Interviewer: What is the target?

Designer: It is a Bacteroidota protein containing a lysozyme inhibitor LprI-like N-terminal domain, and our sequence may be just one domain of it. The binder is an antibody Fv.

Interviewer: Here is the target sequence: MAQRMKIDNTIVGMNKAIQEMSSAYDQLLNKYYNRLLKLLKPQDKATLVTTQKDWLQFRDTESKLIRTLSKDEYSGGGTIKSNIITSSYADLVVKRCIDIFNYYNNIVQSSK

And here are the starting heavy and light chains: VH: EVQLVESGGGLVQPGGSLRLSCAASGYGGTLSLMNWVRQAPGKGLEWMGWINTGSDFSIYADSVKGRFTFSLDTSKSTAYLQMNSLRAEDTAVYYCARFTSSNFLAYWGQGTLVTVSS VL: DIQMTQSPSSLSASVGDRVTITCKASQNVNNRLAWYQQKPGKAPKALIYSASSLQSGVPYRFSGSGSGTDFTLTISSLQPEDFATYYCQQTRSNHFTFGQGTKVEIK

This is the structural model for those sequences.
């Protein structure tokens, strides 16, 4: 990711690298969400499903806000806006992935 | 392109059992809930429940709890609906439909007909 | 369970008419409401998600509005291909209940 951005310095190349990172973290998020779900008791599994549904909605509405704030009337024009939008979406996915992994890992470490 | 294909429908006697299959072209995304939805002839859609496709956790509608069981074979990307103690009122077209990261049933199969009759 | 009630149960309209279908939830579902179209002999097709977001490939004559308990699907200018039954569905709870459906017939 970071190394690819150093090699490819165009806005298009930077967006592609960010999107590849976002896709990789989305797969990891799905992996650890399901691992965490398996560790929970049945009555608690529903809580995780609910929280994940709510987070997906938050991700989409926050991305919409970022697109809205990127309009010329609130900021400048140009193709750098697409990098900001793409990076902001990726940041949401990465943060959630890390949070879910930490919830999972904290349970696993506590049982040792 | 996600595609869902139901199979296993047919004619069965009251008290009998039947297993339906829902073959999918993969289970992508962060959250994937495979839903079963049925529609009796001339009637509306009835939600029956869902199974989380990444881990074998299911929630059932009250109307089918205890008689119907959802399961997965992830190696075949297939969800199953096991129906036991079938009754005439279970006669319906059965759909699988996938709830995805966009928070609605984005993908539907074509449906498979189950007829419960003597 | 959250009950979803649609009205009307059926309606007849002419090509070009503005058609409005309502859906009421028994409890607050925020914006977690979707609209589906089903033509005879076919599987349902999603039109609207999150109460007002138009699904890709759905004509702009379809729109959704509302939040909480009261929702509306509007077809601004009815076309012959819009003859179908329409369903609302909530996904706020983990029981994804449907409305009973609204049949739209074209004269």
């Amino acid at each position: 990711m970071a190394q690819r951005m150093k090699i490819d310095n165009t806005i298009v190349g930077m967006n592609k690298a960010i999107q590849e990172m976002s896709s990789a973290y989305d797969q990891l998020l799905n992996k650890y969400y399901n691992r965490l779900l398996k560790l929970l008791k049945p009555q608690d599994k529903a809580t995780l499903v609910t929280t994940q549904k709510d987070w997906l909605q938050f991700r989409d509405t926050e991305s919409k806000l970022i697109r809205t704030l990127s309009k010329d009337e609130y900021s400048g024009g140009g193709t750098i806006k697409s990098n900001i939008i793409t990076s902001s979406y990726a940041d949401l996915v990465v943060k959630r992935c890390i949070d879910i992994f930490n919830y999972y890992n904290n349970i696993v470490q506590s049982s040792k | 392109e996600v595609q869902l294909v139901e199979s296993g429908g047919g004619l069965v006697q009251p008290g009998g059992s039947l297993r339906l299959s829902c073959a999918a072209s993969g289970y992508g995304g962060t959250l994937s809930l495979m839903n079963w939805v049925r529609q009796a002839p001339g009637k509306g859609l009835e939600w029956m429940g869902w199974i989380n496709t990444g881990s074998d956790f299911s929630i059932y509608a009250d109307s089918v709890k205890g008689r119907f069981t959802f399961s997965l074979d992830t190696s075949k990307s297939t969800a199953y609906l096991q129906m036991n103690s079938l009754r005439a009122e279970d006669t319906a077209v059965y759909y699988c439909a996938r709830f995805t990261s966009s928070n609605f049933l984005a993908y539907w199969g074509q449906g498979t007909l189950v007829t419960v009759s003597s | 369970d959250i009950q979803m009630t649609q009205s009307p149960s059926s309606l007849s309209a002419s090509v070009g008419d503005r058609v409005t279908i309502t859906c009421k939830a028994s409890q607050n579902v925020n914006n977690r409401l979707a609209w589906y179209q089903q033509k005879p002999g076919k599987a349902p097709k999603a039109l609207i998600y999150s109460a007002s977001s138009l699904q890709s490939g759905v004509p702009y004559r379809f729109s959704g509005s509302g939040s909480g308990t009261d929702f509306t699907l509007t077809i601004s200018s009815l076309q012959p291909e819009d003859f179908a039954t329409y369903y609302c569905q909530q996904t706020r709870s983990n029981h994804f209940t449907f409305g009973q459906g609204t049949k739209v017939e074209i004269k």

Numbering runs sequentially along each chain, with no antibody scheme. Where is the site?

Designer: On a helical surface running roughly from target Ser23 to Thr61. Heavy loops face its Tyr33, Leu37, Val49 and Leu56, while light loops approach Thr50, Asp54 and Gln57. Both chains meet at target Lys53. However plausible they sound, all the structures and binding effects here are computed, not measured.

Interviewer: Give me a call on heavy T30N + light R32L: keep, cut, or indifferent?

Designer: Indifferent; predicted binding is about flat, so the parent sequence stays. Heavy Thr30 hydrogen-bonds to target Asp26 and rests against Leu29 and Gln52, whereas Asn only grazes that patch. Light Leu32 still lies against target Gln57 but gives up Arg's hydrogen bond to it and the salt bridge to Asp54. Light Arg92 takes over that bridge, and the heavy Leu31 backbone bonds to target Asn30, which may offset the losses.

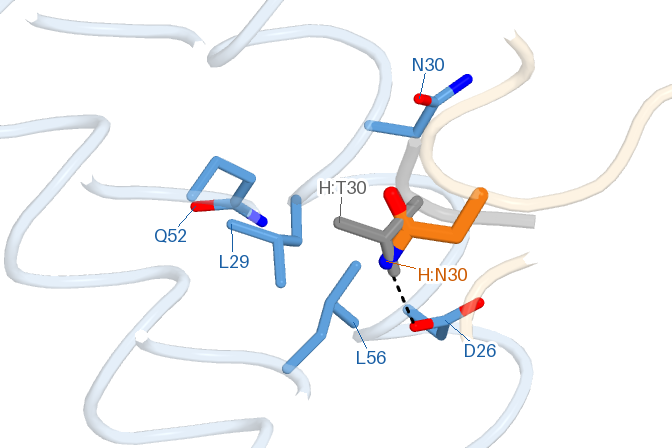
Heavy T30N near target Asp26, Leu29 and Gln52, with the old side chain gray, the new one orange and target residues blue. The close-ups each come from a single predicted structure, whose polar contacts are dashed; the discussion ignores those that don't recur across predictions.

Interviewer: Quick check on heavy G29I + N103Y: gain, loss, or wash?

Designer: A large predicted loss. In the parent sequence, heavy Gly29 merely brushes target Asp26 and Asn30, and heavy Asn103 skims Lys53, Leu56 and Gln57. The mutant has no reliable bound structure. Both mutations add bulk, and losing glycine restricts the backbone, but I can't tell which is responsible.

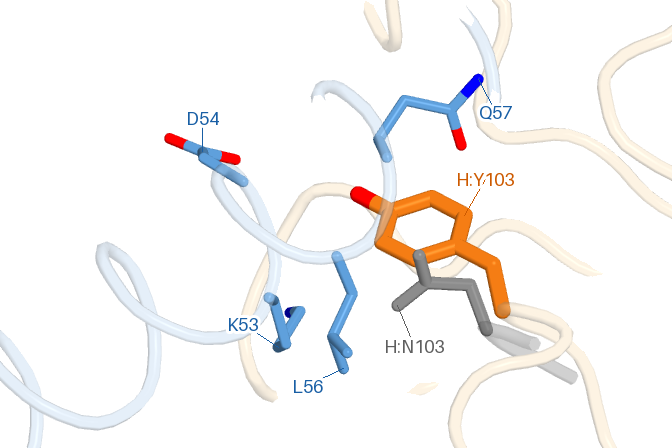
Heavy N103Y with target Lys53, Asp54, Leu56 and Gln57.

Interviewer: Does heavy N52S reduce binding to the target?

Designer: Yes, it is predicted to reduce it. Heavy Asn52 hydrogen-bonds to target Tyr33 and sits against Leu37. Ser makes only glancing contact with Asn34 and Leu37, and heavy Phe57 also slips off Leu37. Ser is still polar, but probably too short to do the amide's job.

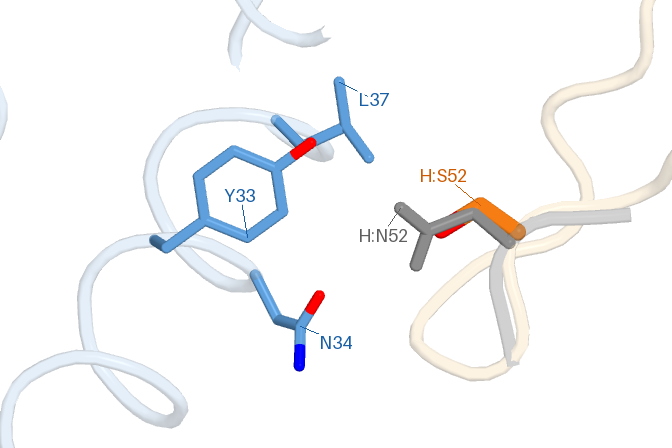
Heavy N52S with target Tyr33, Asn34 and Leu37.

Interviewer: Your call on light N31S: keep, cut, or indifferent?

Designer: Indifferent; computed binding hardly moves, and we keep Asn. Ser loses the hydrogen bond to target Gln57 and finds no lasting replacement, while light Arg32 ends up near the similarly charged target Lys53. The bond seems dispensable here, perhaps because water can satisfy exposed polar groups about as well.

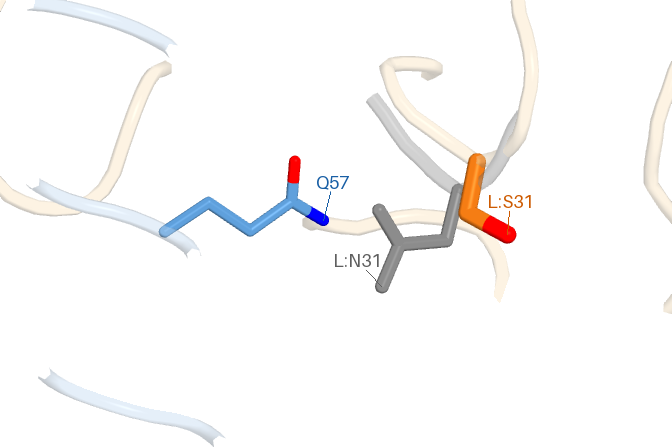
Light N31S with target Gln57.

Interviewer: Heavy L33S + S101T: gain, loss, or wash?

Designer: Loss, and a severe one in the prediction. Heavy Leu33 hardly reaches target Val49, and heavy Ser101 lies against Leu56. The mutant cannot be placed with confidence. Removing Leu could undermine neighboring loops, or Thr's extra methyl could crowd a close fit; the pair doesn't separate those possibilities.

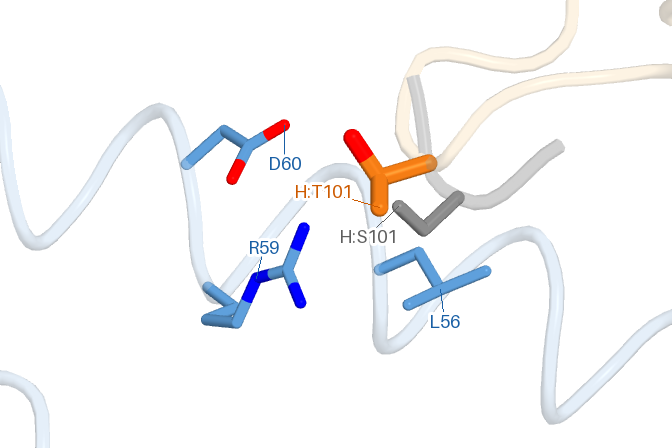
Heavy S101T laid onto the parent sequence's pose, with target Leu56, Arg59 and Asp60.

Interviewer: Does light N30T + R32L reduce binding?

Designer: No, it increases predicted binding, and this mutant becomes the parent sequence. Light Asn30 has no stable contact, but Thr hydrogen-bonds to target Gln57. Light Leu32 trades Arg's polar bonds for simple packing against Gln57, and light Arg92 again picks up Asp54. Heavy Leu31 also gains contact with target Gln52. Giving Gln57 a hydroxyl partner beside a nonpolar surface may be what helps, though neither mutation appears alone.

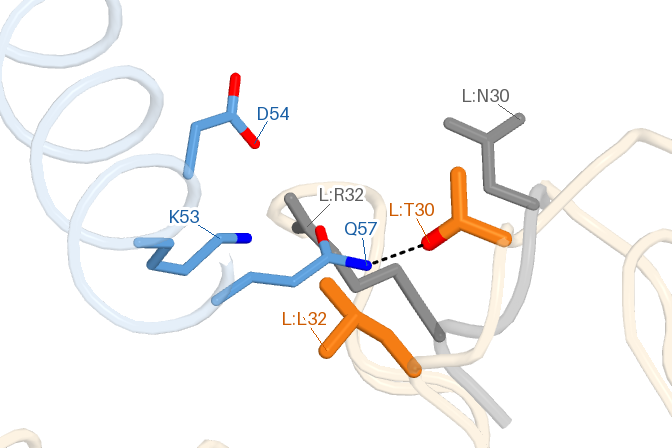
Light N30T + R32L with target Lys53, Asp54 and Gln57.

Interviewer: Give me a call on light N94S: keep, cut, or indifferent?

Designer: Cut; predicted binding worsens sharply. Light Asn94 hydrogen-bonds to both target Thr50 and Lys53, and Ser holds on to neither. An amide can donate and accept through separate atoms, and it reaches farther than Ser's hydroxyl. That likely lets it link these two residues a helical turn apart.

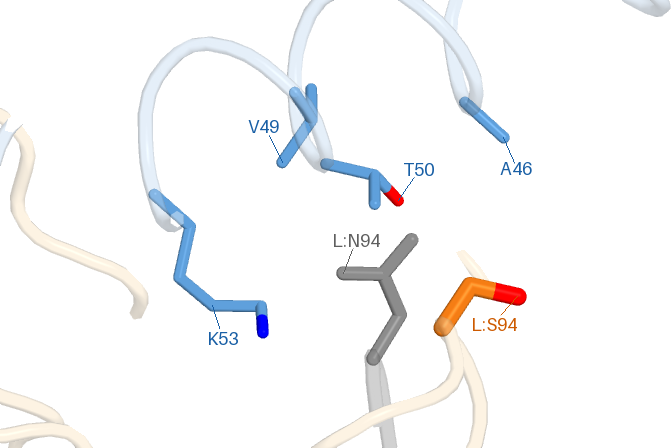
Light N94S with target Ala46, Val49, Thr50 and Lys53.

Interviewer: Quick check on heavy S55F + S101A: gain, loss, or wash?

Designer: A large computed loss. Heavy Ser55 sits against target Leu37 and Lys38, while heavy Ser101 touches Leu56 and makes a backbone hydrogen bond with Arg59. No trustworthy complex emerges for the mutant. The ring may fit badly, or the hydroxyl at heavy 101 may matter. Both Ser101 replacements accompany steep drops, but each comes with another mutation.

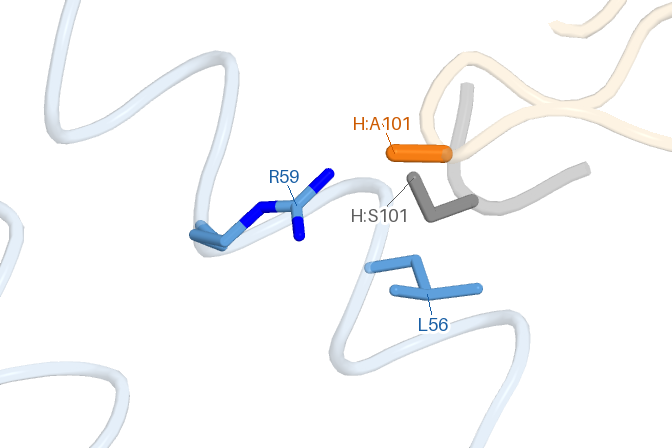
Heavy S101A laid onto the parent sequence's pose, with target Leu56 and Arg59.

Interviewer: Does heavy F57Y + light F96Y reduce binding?

Designer: Yes, greatly, according to the prediction. Heavy Phe57 covers target Leu37, Lys45, Ala46 and Val49; Tyr keeps most of that and hydrogen-bonds to the Ala46 backbone. Light Phe96 presses against target Lys53, which Tyr scarcely contacts. The bonds from light Asn94 to Lys53 and heavy Asn52 to Tyr33 disappear, as does heavy Leu31's contact with Gln52. One of the added hydroxyls may be disturbing the wider fit.

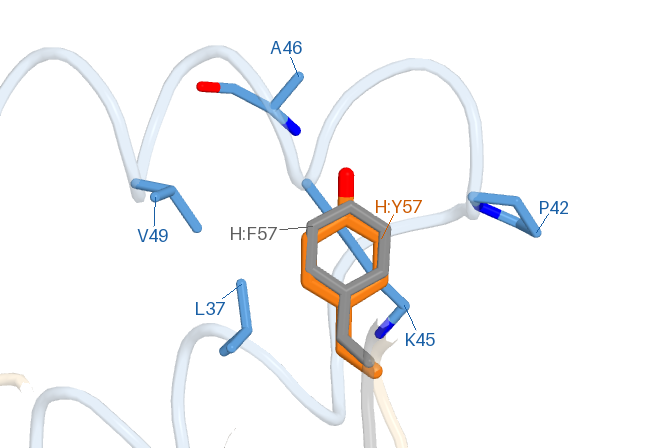
Heavy F57Y with target Leu37, Pro42, Lys45, Ala46 and Val49.

Interviewer: Keep, cut, or indifferent on heavy F57T?

Designer: Cut; modelled binding is far worse. The mutant has no dependable bound arrangement to inspect. Still, Phe spreads across target Leu37, Lys45, Ala46 and Val49, a patch with plenty of hydrocarbon surface, and Thr is probably too small to cover it.

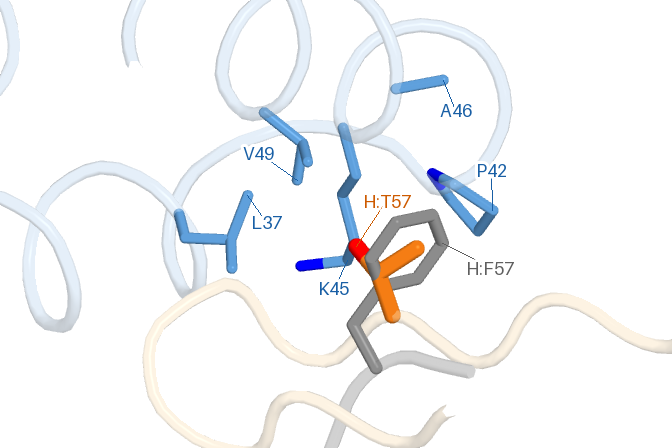
Heavy F57T laid onto the parent sequence's pose, with target Leu37, Pro42, Lys45, Ala46 and Val49.

Interviewer: Heavy G28R + S55E: gain, loss, or wash?

Designer: A predicted gain, so both mutations join the parent sequence. Heavy Gly28 has no steady contact, and Arg only brushes target Gln27. Heavy Glu55 keeps Ser's contacts with target Leu37 and Lys38, adding packing and a backbone hydrogen bond with Asn34. Heavy Asn52 now also bonds to Asn34 and nestles against Tyr33, although light Arg92 loses its bridge to Asp54. Glu's charge could suit nearby Lys38, but no salt bridge appears. The richer network around Asn34 is a plausible explanation, though I can't divide the credit.

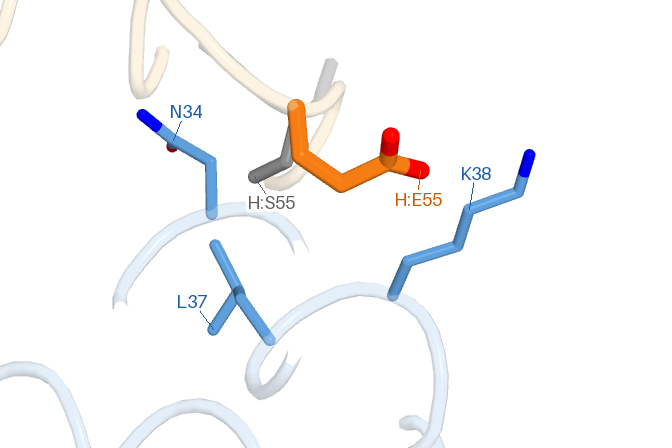
Heavy S55E with target Asn34, Leu37 and Lys38.

Interviewer: Does heavy T30H + light F96Y reduce binding?

Designer: Yes, predicted binding falls steeply. Heavy Thr30 bonds to target Asp26 through side chain and backbone and touches Leu29; His only skims Asp26 and Asn30. Light Tyr96 stays against target Lys53. Elsewhere, heavy Asn52 stops packing against Tyr33, and the bonds from heavy Ser101 to Arg59 and light Thr30 to Gln57 vanish. Light F96Y now features in two large drops, which makes it suspect, but His could contribute too.

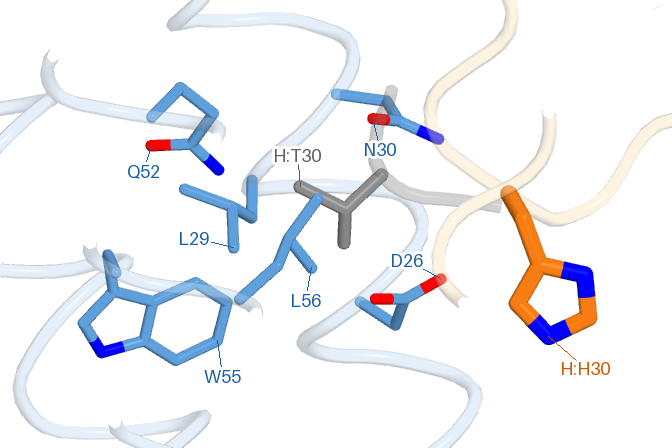
Heavy T30H with target Asp26, Leu29, Asn30, Gln52, Trp55 and Leu56.

Interviewer: Give me a call on heavy L31F: keep, cut, or indifferent?

Designer: Keep; predicted binding improves, giving us a new parent sequence. Phe touches the same target residues as Leu: Tyr33, Gln52, Lys53 and Leu56. Its broader ring probably fills that space better. Heavy Thr30 gives up a hydrogen bond to target Asp26 and its contact with Leu29, but gains a backbone bond with Asn30. The bridge from light Arg92 to Asp54 returns.

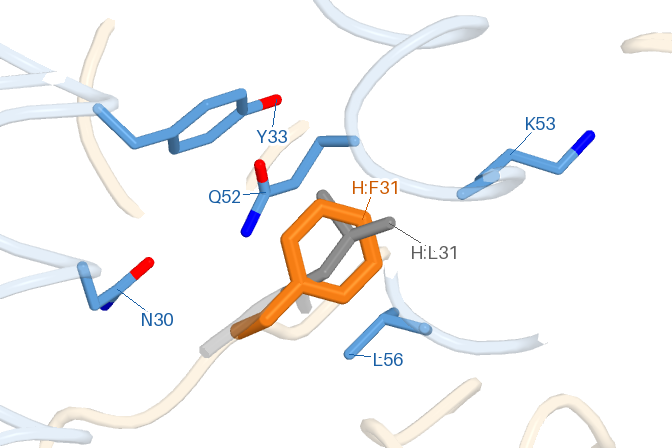
Heavy L31F with target Asn30, Tyr33, Gln52, Lys53 and Leu56.

Interviewer: Quick check on light S93L: gain, loss, or wash?

Designer: A large predicted loss. Ser and Leu both make the backbone hydrogen bond with target Lys53, so the contacts don't explain it. A bulky, greasy side chain might unsettle this loop, but that is a guess.

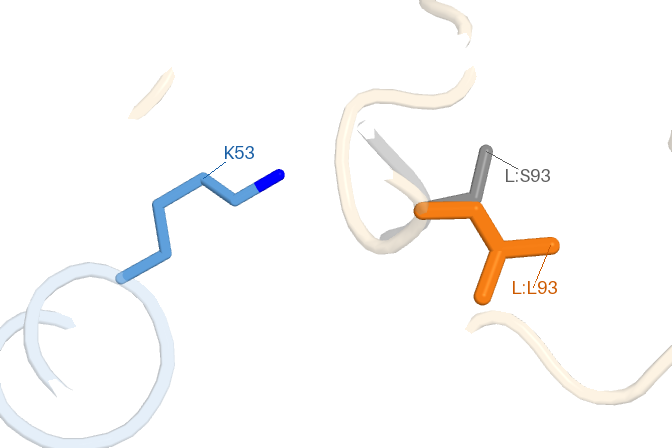
Light S93L with target Lys53.

Interviewer: Does heavy F57Y + light L32R reduce binding?

Designer: No, predicted binding holds, and the parent sequence is unchanged. Heavy Tyr57 retains Phe's contacts with target Lys45, Ala46 and Val49 and bonds to the Ala46 backbone. Light Arg32 keeps Leu's contact with Gln57 and bridges to Asp54, but light Arg92 loses that bridge. Light Thr30 also lets go of Gln57, and heavy Phe31 of Lys53. These exchanges may cancel. Tyr at heavy 57 looks tolerable here, adding to the suspicion of light F96Y.

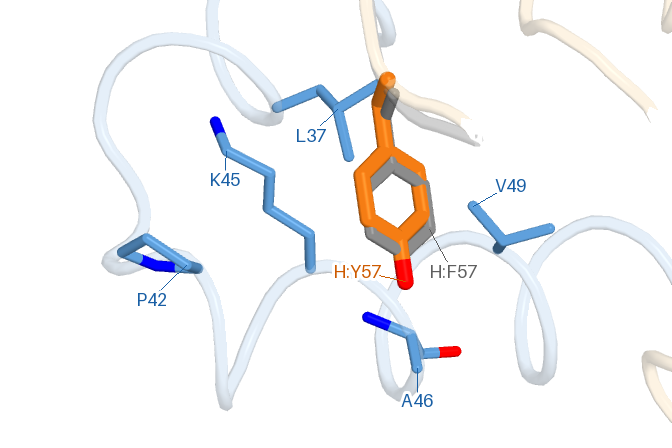
Heavy F57Y with target Leu37, Pro42, Lys45, Ala46 and Val49.

Interviewer: Which design comes out best overall?

Designer: The one carrying heavy G28R + L31F + S55E and light N30T + R32L. It is predicted to bind far better than the start, with a confidently modelled interface in which heavy Arg28 also hydrogen-bonds to target Ser23. Its sequence is: VH: EVQLVESGGGLVQPGGSLRLSCAASGYRGTFSLMNWVRQAPGKGLEWMGWINTGEDFSIYADSVKGRFTFSLDTSKSTAYLQMNSLRAEDTAVYYCARFTSSNFLAYWGQGTLVTVSS VL: DIQMTQSPSSLSASVGDRVTITCKASQNVTNLLAWYQQKPGKAPKALIYSASSLQSGVPYRFSGSGSGTDFTLTISSLQPEDFATYYCQQTRSNHFTFGQGTKVEIK

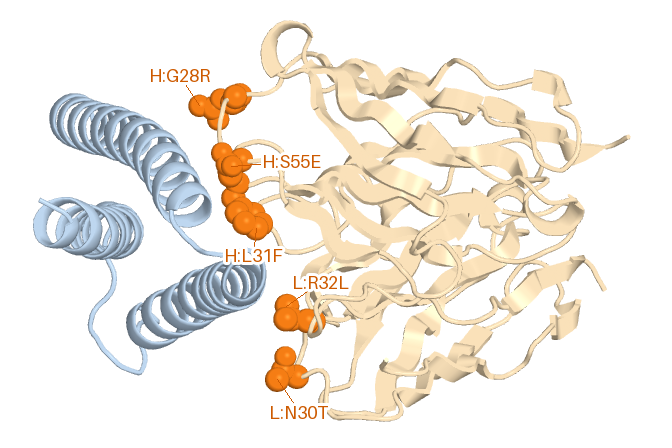
The whole final complex, with the target pale blue, the binder pale orange and side chains that differ from the start as orange spheres.

Interviewer: So what does this target want from a binder?

Designer: The predictions favor aromatic rings on its nonpolar patches: heavy Phe31 between target Tyr33 and Leu56, and heavy Phe57, or possibly Tyr, over Ala46 and Val49. They favor amides at heavy 52, for target Tyr33 and Asn34, and at light 94, for Thr50 and Lys53. That lysine looks central, also meeting heavy Phe99, light Phe96 and backbone bonds from light Thr91 and Ser93.

At the edges, they favor light Thr30 with Leu32 around target Gln57, and heavy Arg28 with Glu55, each supported only as a pair. Target Asp54 can take its salt bridge from either light 32 or 92.

They argue against shortening heavy Asn52 or light Asn94 to Ser, shrinking heavy Phe57 to Thr, or putting Leu at light 93. With less certainty, since those mutations never appear alone, they also discourage Tyr at light 96, replacing heavy Leu33 or Ser101, bulk at heavy 29 or 103, His at heavy 30 and Phe at heavy 55.